Researcher: The starting design is a nanobody (VHH) with this sequence: EVQLVESGGGVVQPGGSLRLSCAASGFIVSEKLLYWYRQAAGIERELIARINIFGFIDYVDSVKGRFTISRDNSENTMYLQMNSLRAEDTGLYYCAKYKPLGPLRQEFIWGQGTLVTVSS

Its target is Streptomyces signal peptidase I, possibly a single domain of it: MAETPSRGRSAAGLRPAIAALLGGRLVAVTVRGASMEPAYRDGDRVLVLRRRKALTAGQVVVVERPDGVMRWASPPLPPGSGGTTFRTRQWMIKRVAAAPGDPVPADVLPTWARGTQLRVPPDSLVLLGDNADFSIDSRTVGYFPVARVLGPVLHHRPARQPGPPRA

How does the nanobody sit?

Modeller: All structures and binding outcomes here are computed predictions, not measurements. Numbering is sequential along each chain, with no antibody scheme.

The binder lies mostly against target loops. Its K32 and K97 form salt bridges with target D133, while its R50 hydrogen-bonds to the backbone of target D107, V108 and L109. Framework residues Y37 and L47 meet target D107, and binder D58 and Y59 hydrogen-bond to target T111. Binder F54 rests against target I136, and binder Y98 against target A132 and R139.

Researcher: What does R50Q do to those backbone hydrogen bonds from CDR2?

Modeller: The modelled interaction gets weaker, and no reliable pose emerges. Glutamine is shorter and neutral, so it probably cannot match arginine's reach toward the target's backbone carbonyls.

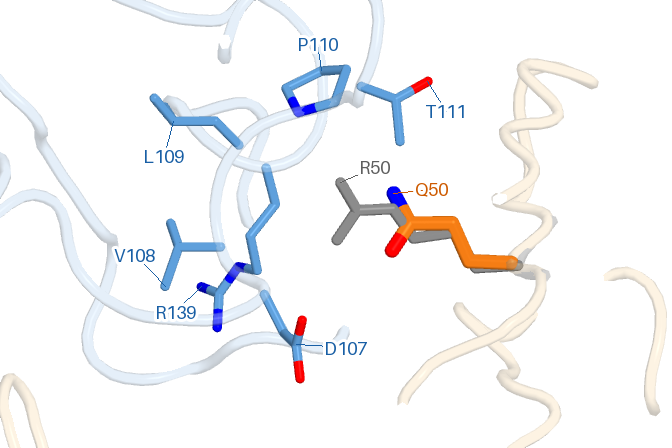
R50Q overlaid on the earlier pose near target D107 to T111 and R139, with the old side chain gray, the new one orange and target residues blue. The close-ups each come from a single predicted structure, whose polar contacts are dashed; only those that persist from model to model count as bonds in the text.

Researcher: Binder N52, also in CDR2, only grazes target T140. What about N52D?

Modeller: It is predicted to be very damaging, and the binder's placement becomes uncertain. The shape hardly changes, which suggests that the cost lies in adding a negative charge or losing the amide's hydrogen-bond donor.

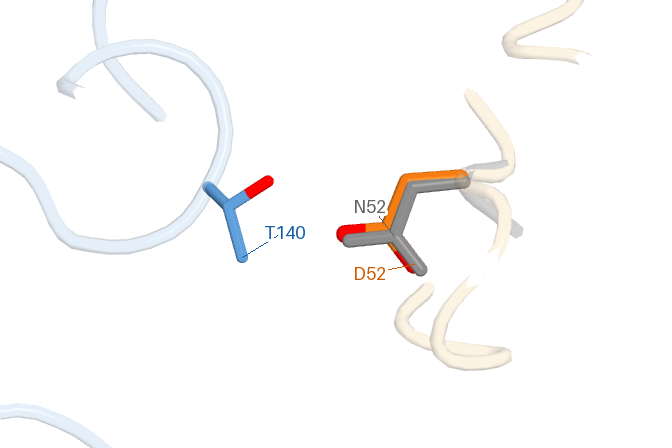
N52D overlaid on the earlier pose beside target T140.

Researcher: In CDR1, K32 lies against target D133 and pairs with its charge. How does K32H fare?

Modeller: That design is predicted to bind more weakly. Its contacts cannot be read with confidence, but histidine, shorter and mostly uncharged, is probably a poor partner for the aspartate.

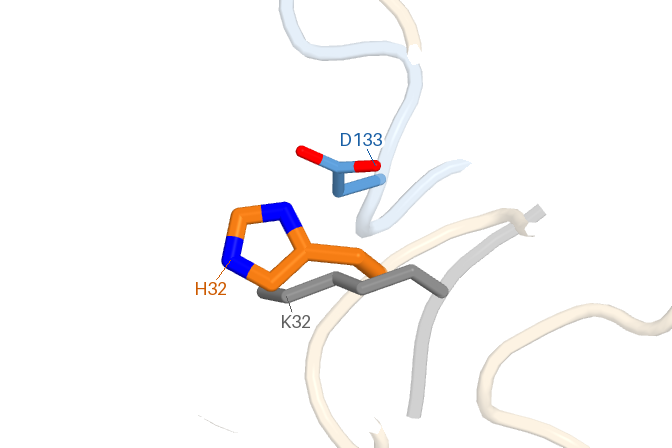
K32H beside target D133.

Researcher: G102 in CDR3 brushes target D130. What happens with G102Y?

Modeller: Predicted binding weakens, with no dependable pose. The ring may lack room, or the loop may need a backbone shape that glycine adopts more easily.

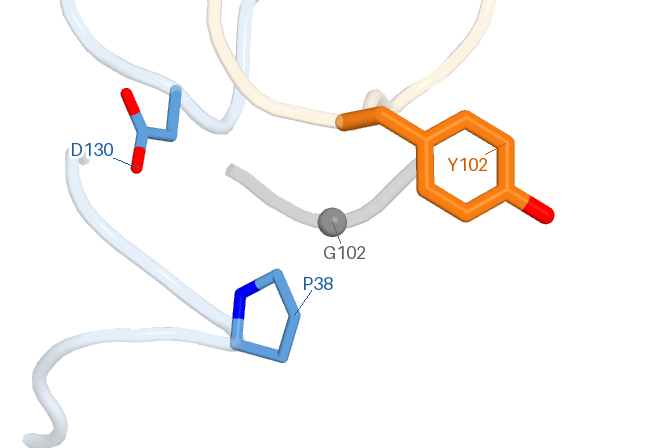
G102Y with target P38 and D130.

Researcher: And R50F, putting a ring where arginine bonds to the target's 107 to 109 backbone?

Modeller: The substitution is predicted to be damaging, and the pose is unresolved. Phenylalanine's side chain cannot donate those hydrogen bonds. Together with glutamine, it suggests that this site prefers a long, positively charged donor.

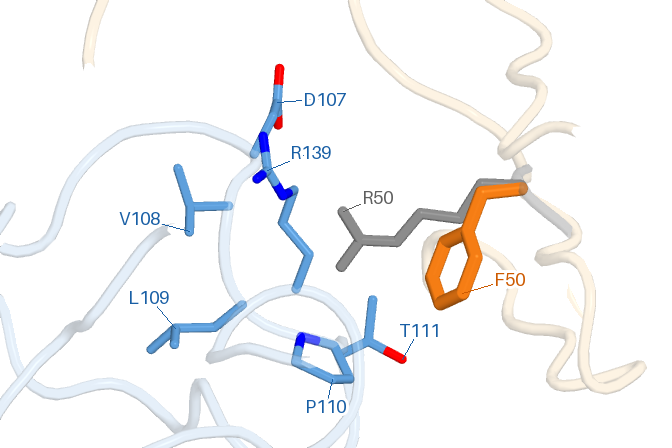
R50F overlaid on the earlier pose near target D107 to T111 and R139.

Researcher: K97 in CDR3 forms a salt bridge with target D133. What does K97A do?

Modeller: The modelled interaction gets much weaker, leaving no trustworthy pose. Alanine has neither lysine's charge nor its reach, so losing the salt bridge is the likely cause. The starting design remains the current lead.

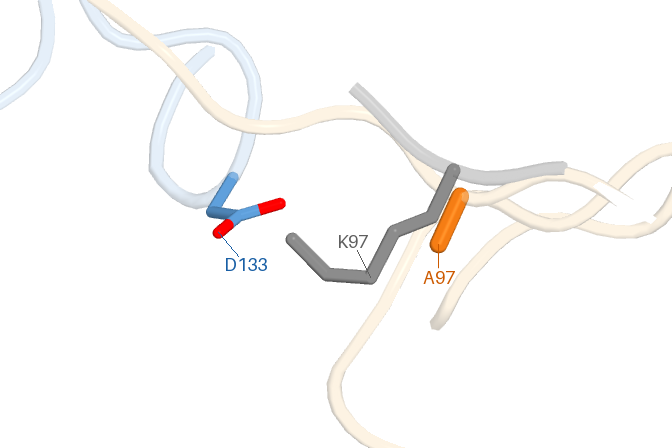
K97A overlaid on the earlier pose beside target D133.

Researcher: Q106 in CDR3 makes only glancing contact with target L128 and R139. What about Q106Y?

Modeller: This design is predicted to bind more tightly and becomes the current lead. The tyrosine itself just brushes target D107, but the pose shifts. Target D133 gains a hydrogen bond from the binder's L33 backbone and packing from its I53, while binder N52 bonds to target T140. Binder L33, L47 and D58 lose their packing against target R139, D107 and T111, respectively. The benefit may come from this reseating more than from the ring's own contact.

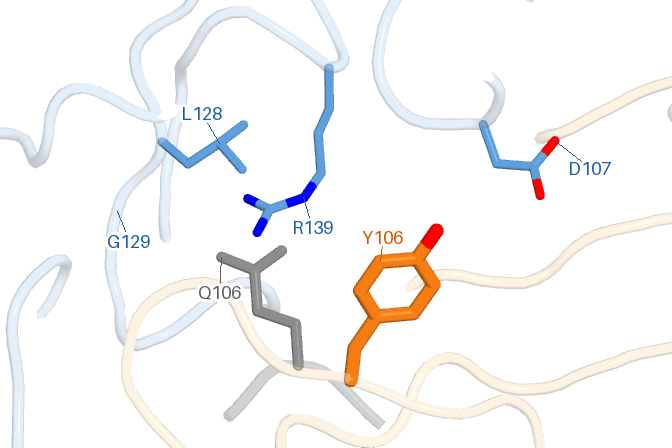
Q106Y with target D107, L128, G129 and R139.

Researcher: D58 in CDR2 now rests on target P110 and bonds to the T111 backbone. How does D58K compare?

Modeller: It is predicted to bind far more weakly, and cannot be placed reliably. Aspartate can accept a hydrogen bond from a backbone amide and lysine's side chain cannot, so the substitution probably removes an anchor.

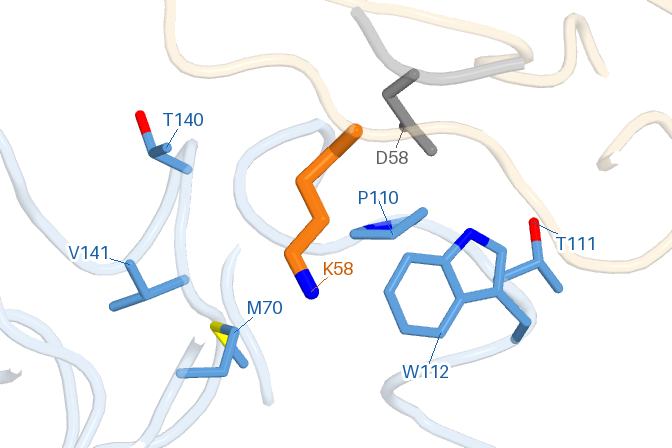
D58K with target residues including P110, T111 and W112.

Researcher: L104 in CDR3 nestles against target R95, V96 and A97. What follows from L104F?

Modeller: The modelled interaction weakens sharply. There is no clear pose to inspect, but a rigid ring may fit this strand less well than leucine's smaller, branched side chain.

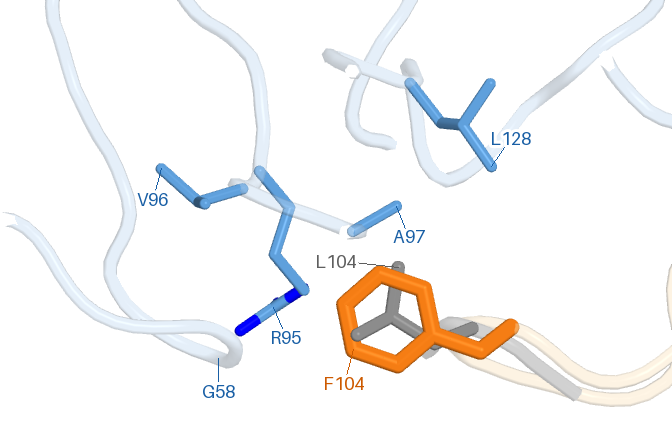
L104F with target G58, R95, V96, A97 and L128.

Researcher: The binder's F108, in CDR3, has no lasting contact with the target. What about F108K?

Modeller: It is predicted to be highly advantageous, making Q106Y/F108K the current lead. The lysine has no lasting target contact either. Elsewhere, binder D58 regains its packing on target T111, and binder R50 comes near the like-charged target R114. These contacts do not explain so large a gain, though an effect on loop shape or overall charge is possible.

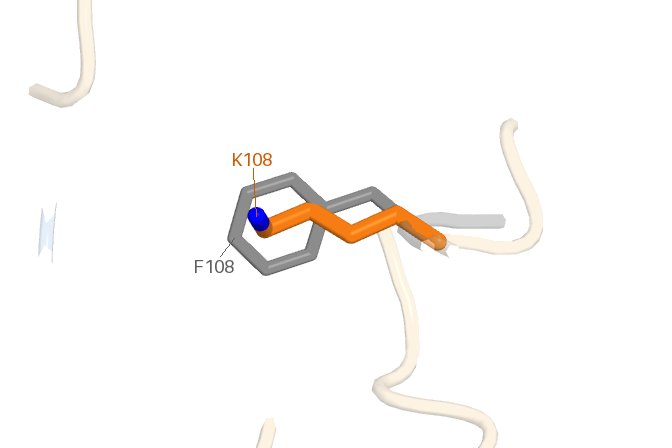
F108K, with no target residue near enough to be drawn.

Researcher: In this lead, binder L104 touches target R95 and A97. What does L104F do here?

Modeller: The design is predicted to bind much more weakly. The ring reaches target G58 and V96 as well as R95 and A97, but binder Y37 loses its hydrogen bond to target D107. Accommodating the extra bulk may disturb the fit elsewhere.

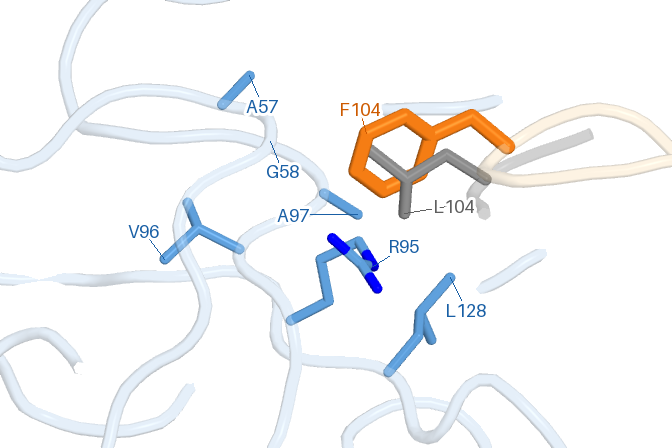
L104F with target A57, G58, R95, V96, A97 and L128.

Researcher: I53 in CDR2 lies against target D133 and F134. How about I53L?

Modeller: The modelled interaction gets far weaker, although leucine touches the same residues. Binder P103 gains packing on target D130, and binder Y106 bonds to the backbone of target A106. Binder D58 loses its packing on target T111, and binder R50 moves away from target R114. The different branching may alter how CDR2 sits, but the contacts leave the size of the loss unexplained.

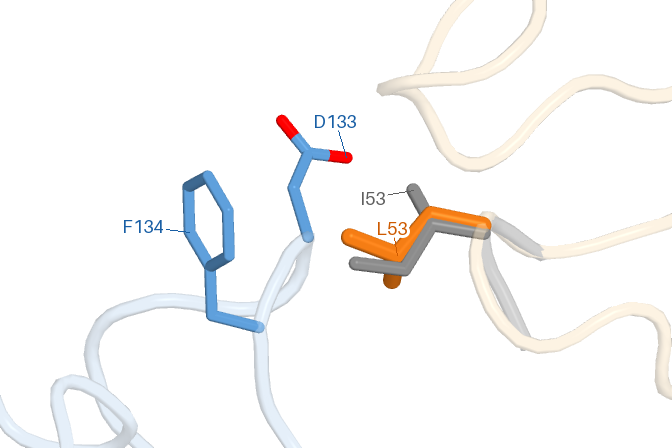
I53L beside target D133 and F134.

Researcher: And I53Y, at that same contact with target D133 and F134?

Modeller: Tyrosine is predicted to be damaging, though less so than leucine. It keeps the contact with target F134 but loses D133, perhaps because a flat ring cannot follow that surface as isoleucine does.

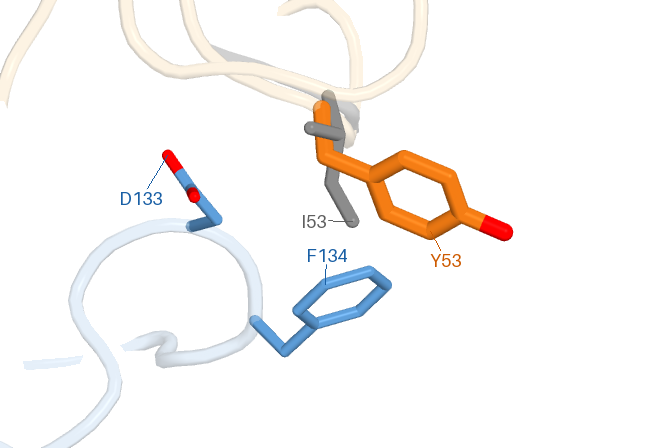
I53Y beside target D133 and F134.

Researcher: Y98 in CDR3 rests on target A132 and hydrogen-bonds to target R139. What does Y98N bring?

Modeller: The modelled interaction gets stronger, and the current lead becomes Y98N/Q106Y/F108K. Asparagine only skims target A132 and D133. However, binder P103 now presses against target D130, and binder Y106 against target V108 and L128. A smaller residue here may let the rest of CDR3 settle closer.

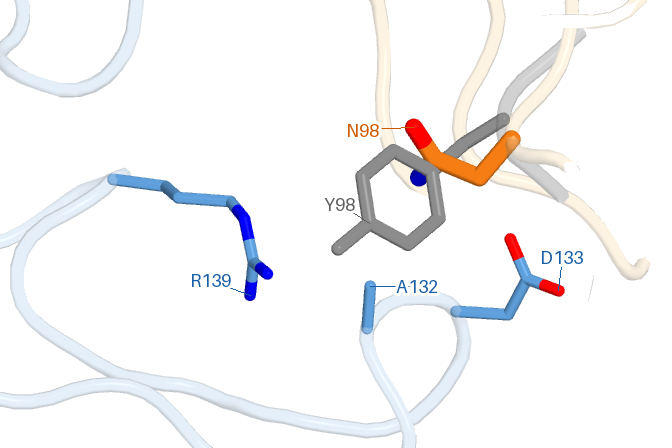
Y98N with target A132, D133 and R139.

Researcher: E31 in CDR1 is just within reach of target D133. What if E31K reverses its charge?

Modeller: That is predicted to be tolerated, with binding about unchanged, so it is not carried forward. Lysine grazes target D133 and F134, and binder Y37 adds packing on target D107. The position is probably too peripheral for its charge to matter much.

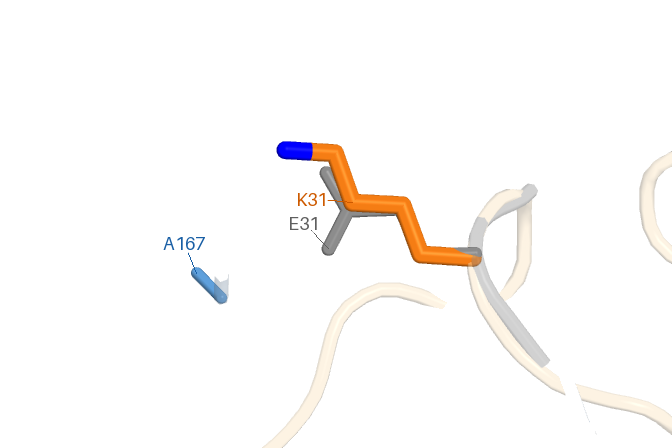
E31K with target A167.

Researcher: P103 in CDR3 sits against target R95 and D130. How does P103L do?

Modeller: It is predicted to bind more weakly. Leucine keeps both contacts, binder L104 reaches target L128, and binder Y106 bonds to the backbone of target D130 and A132. Yet binder Y37 loses its hydrogen bond to target D107, binder L47 its packing there, and binder R50 its bond to target L109. Proline's rigidity may hold CDR3 in a shape that lets both patches engage together.

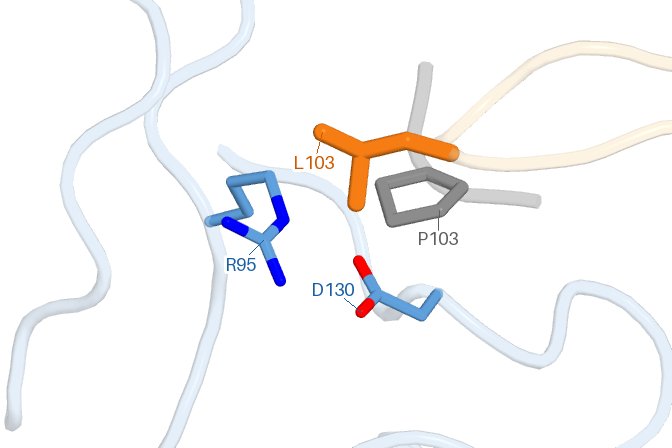
P103L beside target R95 and D130.

Researcher: Binder I53 still touches target D133 and F134. What about I53R?

Modeller: The modelled interaction stays about level, and the current lead keeps isoleucine. Arginine retains both contacts. Binder Y106 trades packing on target V108 for hydrogen bonds to target R139 and the G129 and D130 backbone. Binder R50 lets go of target L109, and binder P103 of target D130. The gains and losses may roughly cancel.

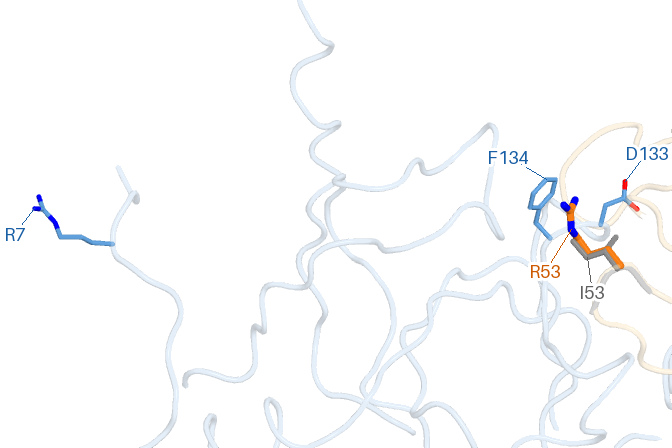
I53R with target R7, D133 and F134.

Researcher: With Y98N in place, binder L104 rests on target R95 and A97. What is the effect of L104F?

Modeller: It is predicted to be severely damaging. The ring keeps only target A97, while binder L47 and Y106 lose their packing on target D107 and L128, respectively. Phenylalanine fares badly in each background tried, which suggests a poor shape match with this strand.

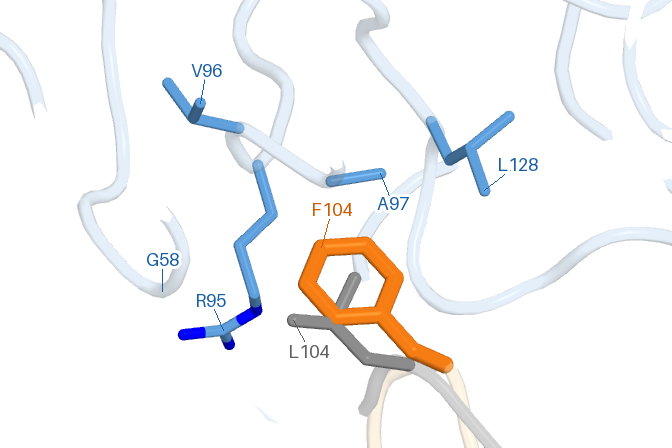
L104F with target G58, R95, V96, A97 and L128.

Researcher: Which design is best overall?

Modeller: Y98N/Q106Y/F108K, which is predicted to bind far more tightly than the start. Its sequence is: EVQLVESGGGVVQPGGSLRLSCAASGFIVSEKLLYWYRQAAGIERELIARINIFGFIDYVDSVKGRFTISRDNSENTMYLQMNSLRAEDTGLYYCAKNKPLGPLRYEKIWGQGTLVTVSS

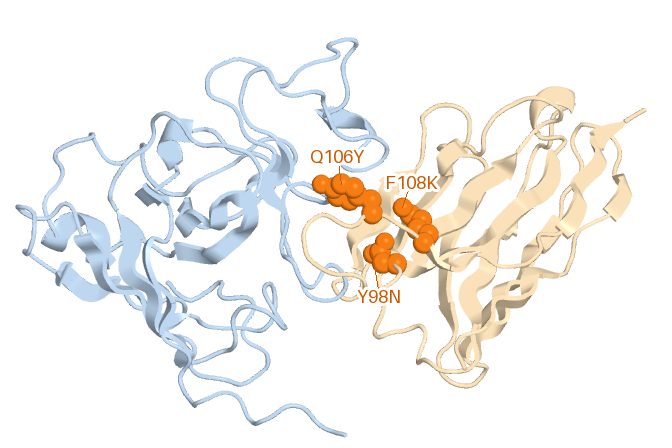
The final complex, with the target pale blue, the binder pale orange and the Y98N/Q106Y/F108K side chains as orange spheres.

Researcher: So what does this target want from a binder?

Modeller: The predictions favor well-matched polar anchors: binder K32 against target D133, binder R50 donating to the backbone of target V108, L109 and R139, and binder D58 engaging target T111 and R114. They also favor keeping binder K97, although its salt bridge is not among the final contacts. Framework Y37 and L47 meet target D107, and binder F54 covers target F134 to I136, though these positions are untested.

In CDR3, the predictions favor glycine at 102, proline at 103 and leucine at 104, the last two lying against target R95. They prefer tyrosine at 106, over target V108 and L128, the smaller asparagine at 98, and lysine at 108 for reasons the contacts leave open. Binder position 53 takes isoleucine or arginine, and 31 accepts either charge.

They argue against removing or reversing the anchors' charges, and against aspartate at binder position 52, leucine or tyrosine at 53, tyrosine at 102, leucine at 103 and phenylalanine at 104. Extra local contacts can accompany weaker predicted binding, so each substitution is best judged across the whole interface.